Biochemist: The target is the bacterial UPF0235 protein UR66_C0005G0007: MRIYARVIARSSRNEIKKMGEGDYKIKVTAPPVDGEANEMLIKILAKYFGVAKNAVNIVGGKSAKIKMIDILK

The starting antibody Fv is: VH: EVQLVQSGAEVKKPGSSVKVSCKASGYTFTDYYMHWVRQAPGQGLEWIGEIDPEDGKTKYNQKFKDRATLTVDKSTSTAYMELSSLRSEDTAVYYCARDDLDDIILMLDVWGQGTLVTVSS VL: DIQMTQSPSSVSASVGDRVTITCKASQSIRNFLAWYQQKPGKSPKLLIYKVGNLASGVPSRFSDSGSGTDFTLTISSLQPEDFATYFCQQSLEDYLTFGGGTKVEIK

Co-folded model of the target and the binder:
Amino acid sequence: MRIYARVIARSSRNEIKKMGEGDYKIKVTAPPVDGEANEMLIKILAKYFGVAKNAVNIVGGKSAKIKMIDILK
Amino acid sequence: EVQLVQSGAEVKKPGSSVKVSCKASGYTFTDYYMHWVRQAPGQGLEWIGEIDPEDGKTKYNQKFKDRATLTVDKSTSTAYMELSSLRSEDTAVYYCARDDLDDIILMLDVWGQGTLVTVSS
Amino acid sequence: DIQMTQSPSSVSASVGDRVTITCKASQSIRNFLAWYQQKPGKSPKLLIYKVGNLASGVPSRFSDSGSGTDFTLTISSLQPEDFATYFCQQSLEDYLTFGGGTKVEIK
Repeated sequence: MRIYARVIARSSRNEIKKMGEGDYKIKVTAPPVDGEANEMLIKILAKYFGVAKNAVNIVGGKSAKIKMIDILK
Repeated sequence: EVQLVQSGAEVKKPGSSVKVSCKASGYTFTDYYMHWVRQAPGQGLEWIGEIDPEDGKTKYNQKFKDRATLTVDKSTSTAYMELSSLRSEDTAVYYCARDDLDDIILMLDVWGQGTLVTVSS
Repeated sequence: DIQMTQSPSSVSASVGDRVTITCKASQSIRNFLAWYQQKPGKSPKLLIYKVGNLASGVPSRFSDSGSGTDFTLTISSLQPEDFATYFCQQSLEDYLTFGGGTKVEIK
């Protein structure tokens, strides 16, 4: 399935909020540097959807505020 | 009330630089990305770039990357856009605009009043 | 980057007319679109975002539709204050791009 996530880095805690069908606002504690935010994002989504981390693939917007993500379930 | 108030109109000669200010009030300045957009007379909107006021990190439209510089002063809640090596085609109204974080979409919910920059000999 | 093509470039209309403006993205943006209204001498004002979401204070005569690449803004019954230029914006990629604008003029 495909989802879209707006990622907010440097947050005080990790948080995921569903904003609509396939739309998520995700706070990560990691800085937006060298893929650290993306690695944390993958961990959060894998836990949230109950899948392995390699089933979570950022397929668009890796360096953008809105990321396009495929989740294999 | 959220406001963005820009510096006044400027008349510049070709080859010079301009620095436009955008003072924010009514919200936490460092919580929102600031964008700069220009509009030549009778023309559409052209995105120049954005700045994260928290750490000063920028992204630019490639067209402006070598001539535009976006900065902030957190202590005065003021964003700045500097454009160098001015040409007549840089004559435009320059806007600052705030990126709203209430939804996932990238939208500019509050705009400054605009600053007319005229480049003429 | 994603190019936005907007049509028509202008339309002449009378008060009470239904006005339709189209916007096409060069690649799919799903429903990540914003519409802005700009009156002469004023800054743009956000009208509609993420297809179907009216910004605060925007009258219900404004609506939009579309998904993917093809989008439409509709003014169901044009009012005197609606004579303005309208812009679409793709709202997916950080490199913001706008349609060329549609000027709605008095007939």

Where is the site?

Structural biologist: It spans strands carrying Tyr4, Arg6, Asp23, Lys25 and Ile66, and loops carrying Arg10, Pro32 and Lys65. All structures and outcomes here are computed predictions, not measurements. Antibody residues are marked heavy or light, the rest are the target's, and each chain is numbered sequentially.

Biochemist: The first candidate has heavy D55L and L101T. The aspartate forms a salt bridge with Arg10, and the leucine's backbone hydrogen-bonds to Lys25. Do the edits make binding less effective?

Structural biologist: No, the prediction is more effective binding, so this becomes the baseline. Heavy Leu55 rests against Arg10 and Pro32, while heavy Thr101 keeps the backbone bond. Added nonpolar contact may outweigh the lost bridge, though neither edit is isolated.

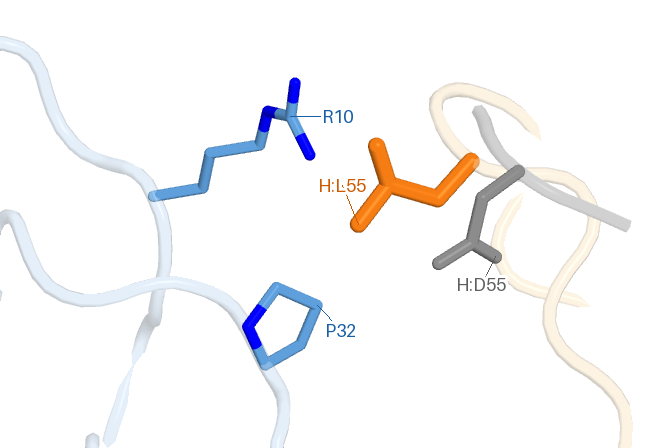
Heavy D55L beside Arg10 and Pro32, with the old side chain gray, the new orange and target residues blue. In every panel, a dashed line is a polar contact in that particular model; the description keeps to bonds found in a majority of the models.

Biochemist: Light Arg30 pairs with Asp23 and touches Tyr4, light Phe32 covers Tyr4 and Ile66, and light Ser91 grazes Ile66. How does affinity compare after light R30I, F32V and S91V?

Structural biologist: Predicted affinity falls far short of the baseline. No reliable pose emerges, so losing the charge pair and aromatic ring is only a plausible cause.

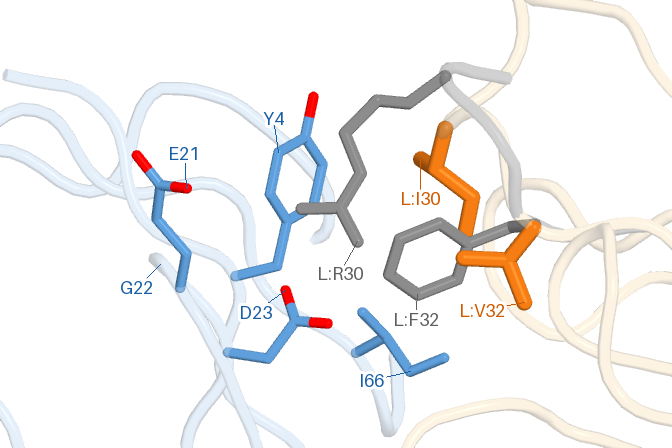
Light R30I and F32V, overlaid on the earlier pose, near Tyr4, Asp23 and Ile66.

Biochemist: Heavy Asp99 pairs with Arg6. With heavy D99E, does the antibody hold on as well?

Structural biologist: Yes, even better in the model, and the edit stays. Heavy Glu99 bridges both Arg6 and Lys65, probably through its longer reach. The backbone of heavy Asp103 also bonds to Arg6, although light Asp94 loses its Lys65 bridge and heavy Ile104 its packing against Met19 and Lys25.

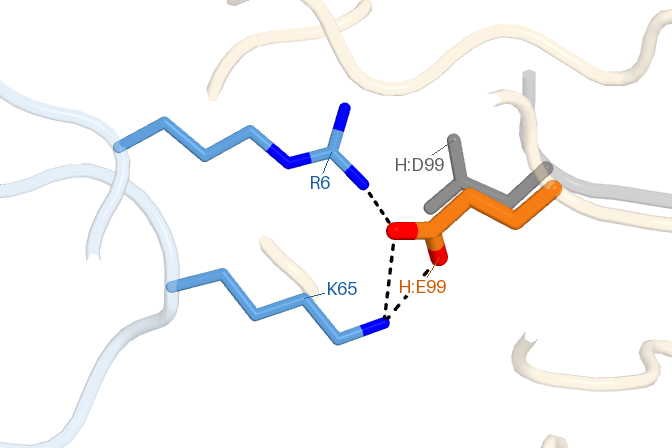
Heavy D99E with Arg6 and Lys65.

Biochemist: Heavy E99D shortens that glutamate, heavy L106T replaces a leucine against Lys65 and Ile66, and light L92D one against Tyr4 and Ile66. Is the combination less effective?

Structural biologist: Yes, far less by prediction, with no dependable pose. Shorter reach and polar groups beside Ile66 could both contribute.

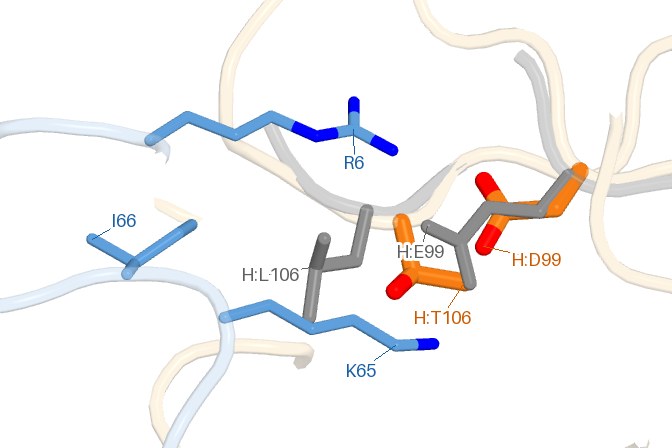
Heavy E99D and L106T, overlaid on the earlier pose, near Arg6, Lys65 and Ile66.

Biochemist: Heavy Y33T removes a ring lying against Lys65, while light R30E and L92I alter neighbors of Tyr4. How does this candidate compare?

Structural biologist: It is computed to fall far short, and its placement is uncertain. One suspect is repulsion between light Glu30 and Asp23, the arginine's former partner.

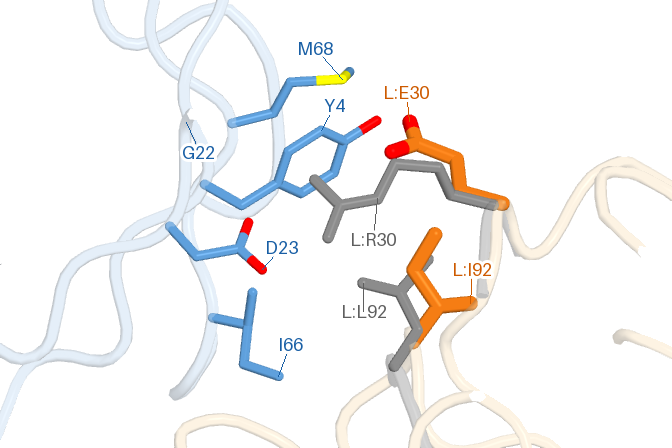
Light R30E and L92I, overlaid on the earlier pose, near Tyr4, Asp23 and Ile66.

Biochemist: Does it still hold on as well with heavy Y33G alone, taking that ring away from Lys65?

Structural biologist: Yes, about as well in the model, and the baseline stands. Glycine makes no lasting contact, suggesting the ring contributes little.

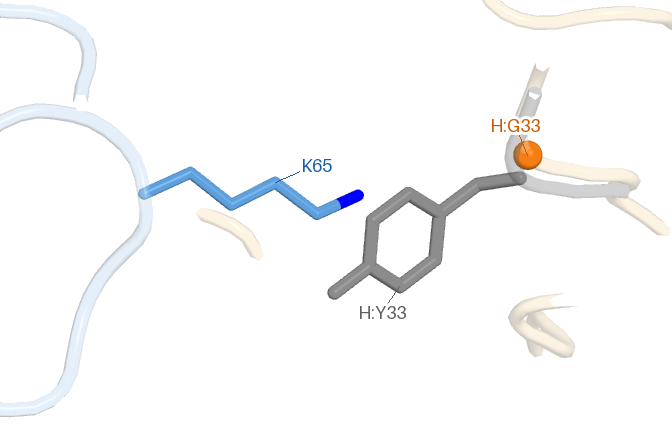
Heavy Y33G beside Lys65.

Biochemist: Heavy E54W changes a residue without a steady partner, while light R30S and F32D replace side chains touching Tyr4, Asp23 and Ile66. Is binding less effective?

Structural biologist: Yes, predicted binding is far weaker, with no trustworthy pose. Small polar residues probably cover Tyr4 poorly, though the tryptophan may share the blame.

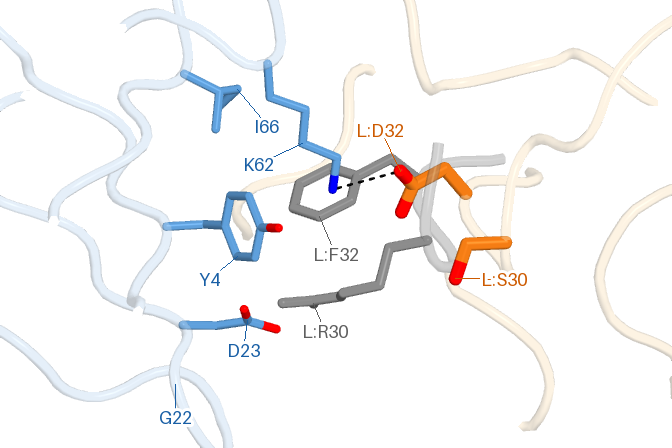
Light F32D and R30S near Tyr4, Asp23 and Ile66.

Biochemist: Heavy Leu55 touches Arg10 and Pro32, and light Lys50 skims Met19 and Asp23. How does heavy L55K with light K50Y compare?

Structural biologist: It falls far below the baseline in predicted affinity. Light Tyr50 meets Met19 and hydrogen-bonds to Asp23, but heavy Lys55 disengages, perhaps repelled by Arg10. Heavy Thr101 also loses its Lys25 bond, and heavy Ile104 its Tyr4 contact.

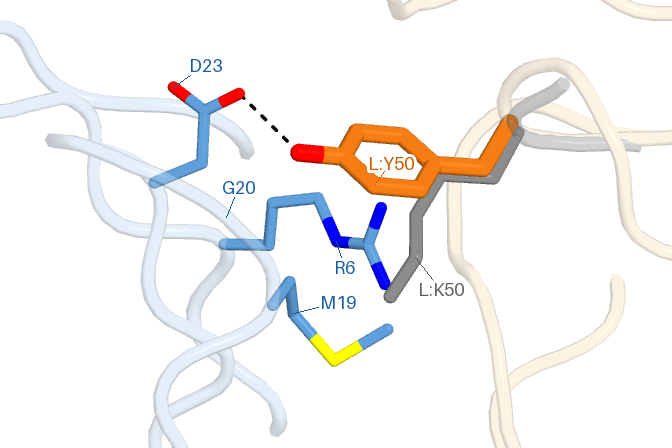
Light K50Y near Met19 and Asp23, with the old binder overlaid on the new pose.

Biochemist: Heavy Thr101 and Asp103 bond through their backbones to Lys25 and Arg6, respectively, and light Ser91 grazes Ile66. Does a candidate with heavy T101L, heavy D103E and light S91G hold on as well?

Structural biologist: Yes, it is predicted to hold on better, and all three edits enter the baseline. The backbone bonds and glancing contact persist, so the contacts don't explain the gain.

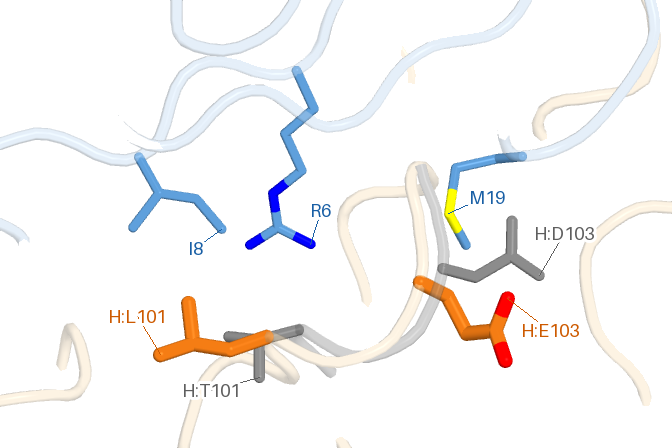
Heavy D103E and T101L near Arg6, Ile8 and Met19.

Biochemist: Heavy Glu54 now lies against Arg10, and the backbone of heavy Asp102 bonds to Lys25. Do heavy E54W and D102H make binding less effective?

Structural biologist: No, it is about equally effective in the model, so the baseline stays. Those contacts survive, though light Phe32 slips off Tyr4. Neither acidic side chain seems essential.

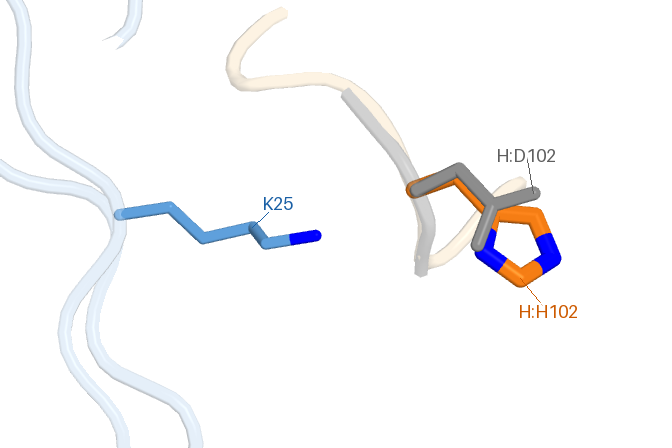
Heavy D102H beside Lys25.

Biochemist: Heavy Asp52 pairs with Arg10, the backbone of heavy Asp100 bonds to Arg6, and light Arg30 meets Tyr4 and Asp23. How do heavy D52L, heavy D100Y and light R30L together compare?

Structural biologist: They fall short in predicted affinity. Heavy Tyr100 keeps the backbone bond and light Leu30 still touches Tyr4, but the edited residues' salt bridges vanish, a likely cost. Lys25 also trades its bonds to the heavy backbone for a bridge to heavy Asp102.

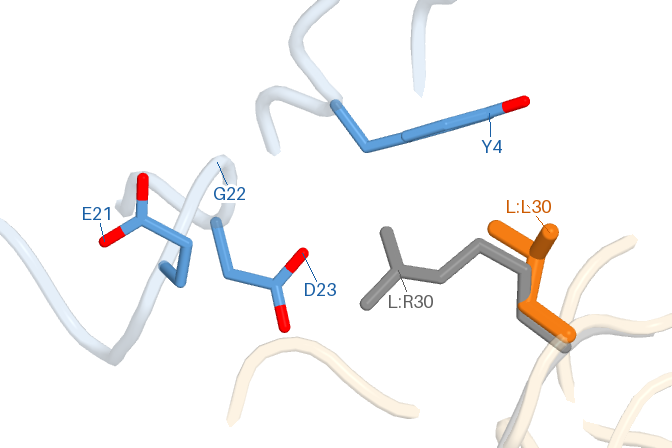
Light R30L near Tyr4 and Asp23.

Biochemist: Heavy Leu106 nestles against Arg6, Lys65 and Ile66. Does the heavy L106P candidate hold on as well?

Structural biologist: No, far less well by prediction. Proline only brushes those residues, and the backbones of heavy Asp100 and Ile105 lose their Arg6 bonds, although heavy Ile104 gains one. Its rigid ring probably distorts the loop while sacrificing packing.

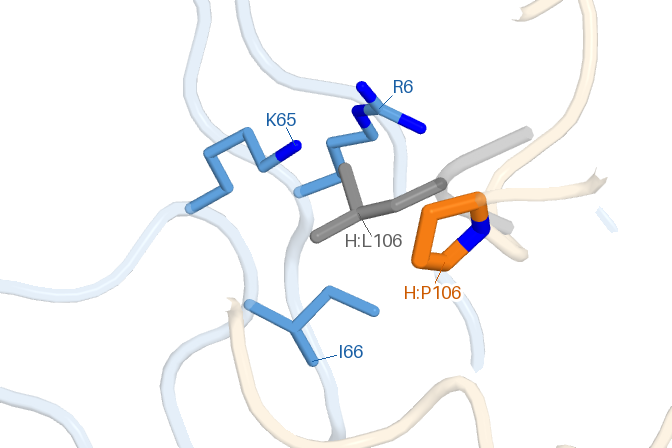
Heavy L106P with Arg6, Lys65 and Ile66.

Biochemist: Heavy Ile105 bonds to Arg6 through its backbone. Does heavy I105A make binding less effective?

Structural biologist: Yes, predicted binding weakens. Alanine loses that bond and only grazes Arg6 and Ile66. The bulkier isoleucine may hold the backbone in position.

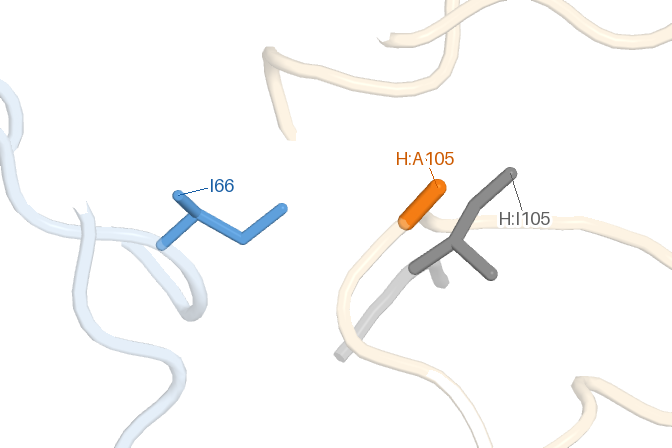
Heavy I105A beside Ile66.

Biochemist: Heavy E99Y, I104Q and L106Q replace the glutamate bridging Arg6 and Lys65, the isoleucine against Tyr4 and Asp23, and the leucine over Ile66. How does affinity compare?

Structural biologist: It is computed to fall far short, without a credible pose. Removing charge pairing and hydrophobic packing together is probably too much.

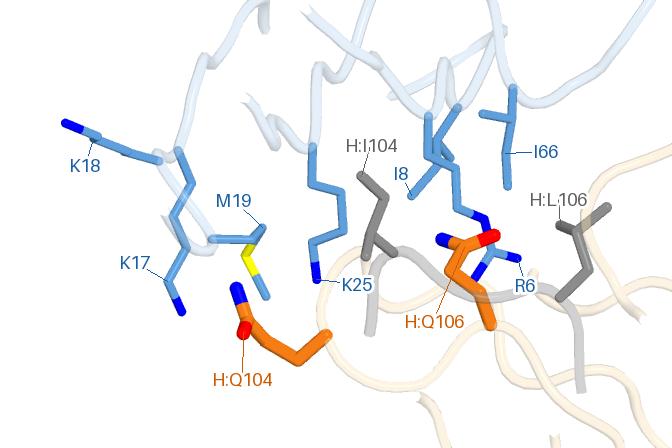
Heavy I104Q and L106Q, overlaid on the earlier pose, near Arg6, Met19, Lys25 and Ile66.

Biochemist: With heavy Y33D replacing the ring against Lys65, does it hold on as well?

Structural biologist: Yes, about as well in the model, leaving the baseline unchanged. Aspartate forms a salt bridge with Lys65, whose benefit may be offset by the cost of shedding water.

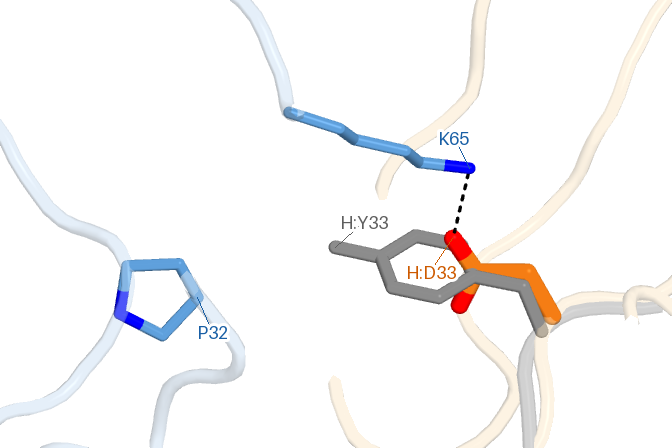
Heavy Y33D near Pro32 and Lys65.

Biochemist: Which candidate ranks best overall?

Structural biologist: The one carrying heavy D55L, D99E and D103E with light S91G, predicted to bind far better than the start: VH: EVQLVQSGAEVKKPGSSVKVSCKASGYTFTDYYMHWVRQAPGQGLEWIGEIDPELGKTKYNQKFKDRATLTVDKSTSTAYMELSSLRSEDTAVYYCAREDLDEIILMLDVWGQGTLVTVSS VL: DIQMTQSPSSVSASVGDRVTITCKASQSIRNFLAWYQQKPGKSPKLLIYKVGNLASGVPSRFSDSGSGTDFTLTISSLQPEDFATYFCQQGLEDYLTFGGGTKVEIK

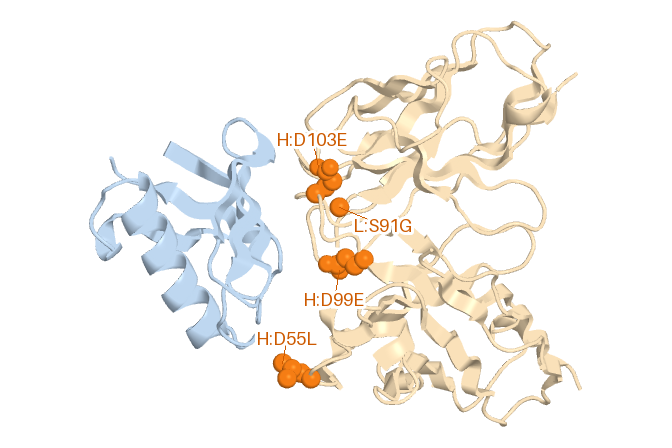
The final complex, target pale blue and binder pale orange, with side chains differing from the start as orange spheres.

Biochemist: What does this target want from a binder?

Structural biologist: The predictions favor a heavy CDR3 loop that offers its backbone to Arg6 and Lys25. Single edits support glutamate over aspartate at heavy 99, reaching both Arg6 and Lys65, and the bulky hydrophobic heavy Ile105 and Leu106. Heavy 33 tolerates glycine or aspartate.

Combined edits suggest, less firmly, keeping light Phe32 and Leu92 over Tyr4 and Ile66, light Arg30 opposite Asp23, and heavy Asp52 and Leu55 around Arg10. The predictions argue against proline at heavy 106 and alanine at heavy 105, and more tentatively against like charges facing Arg10 or Asp23 and small polar residues over Tyr4 and Ile66.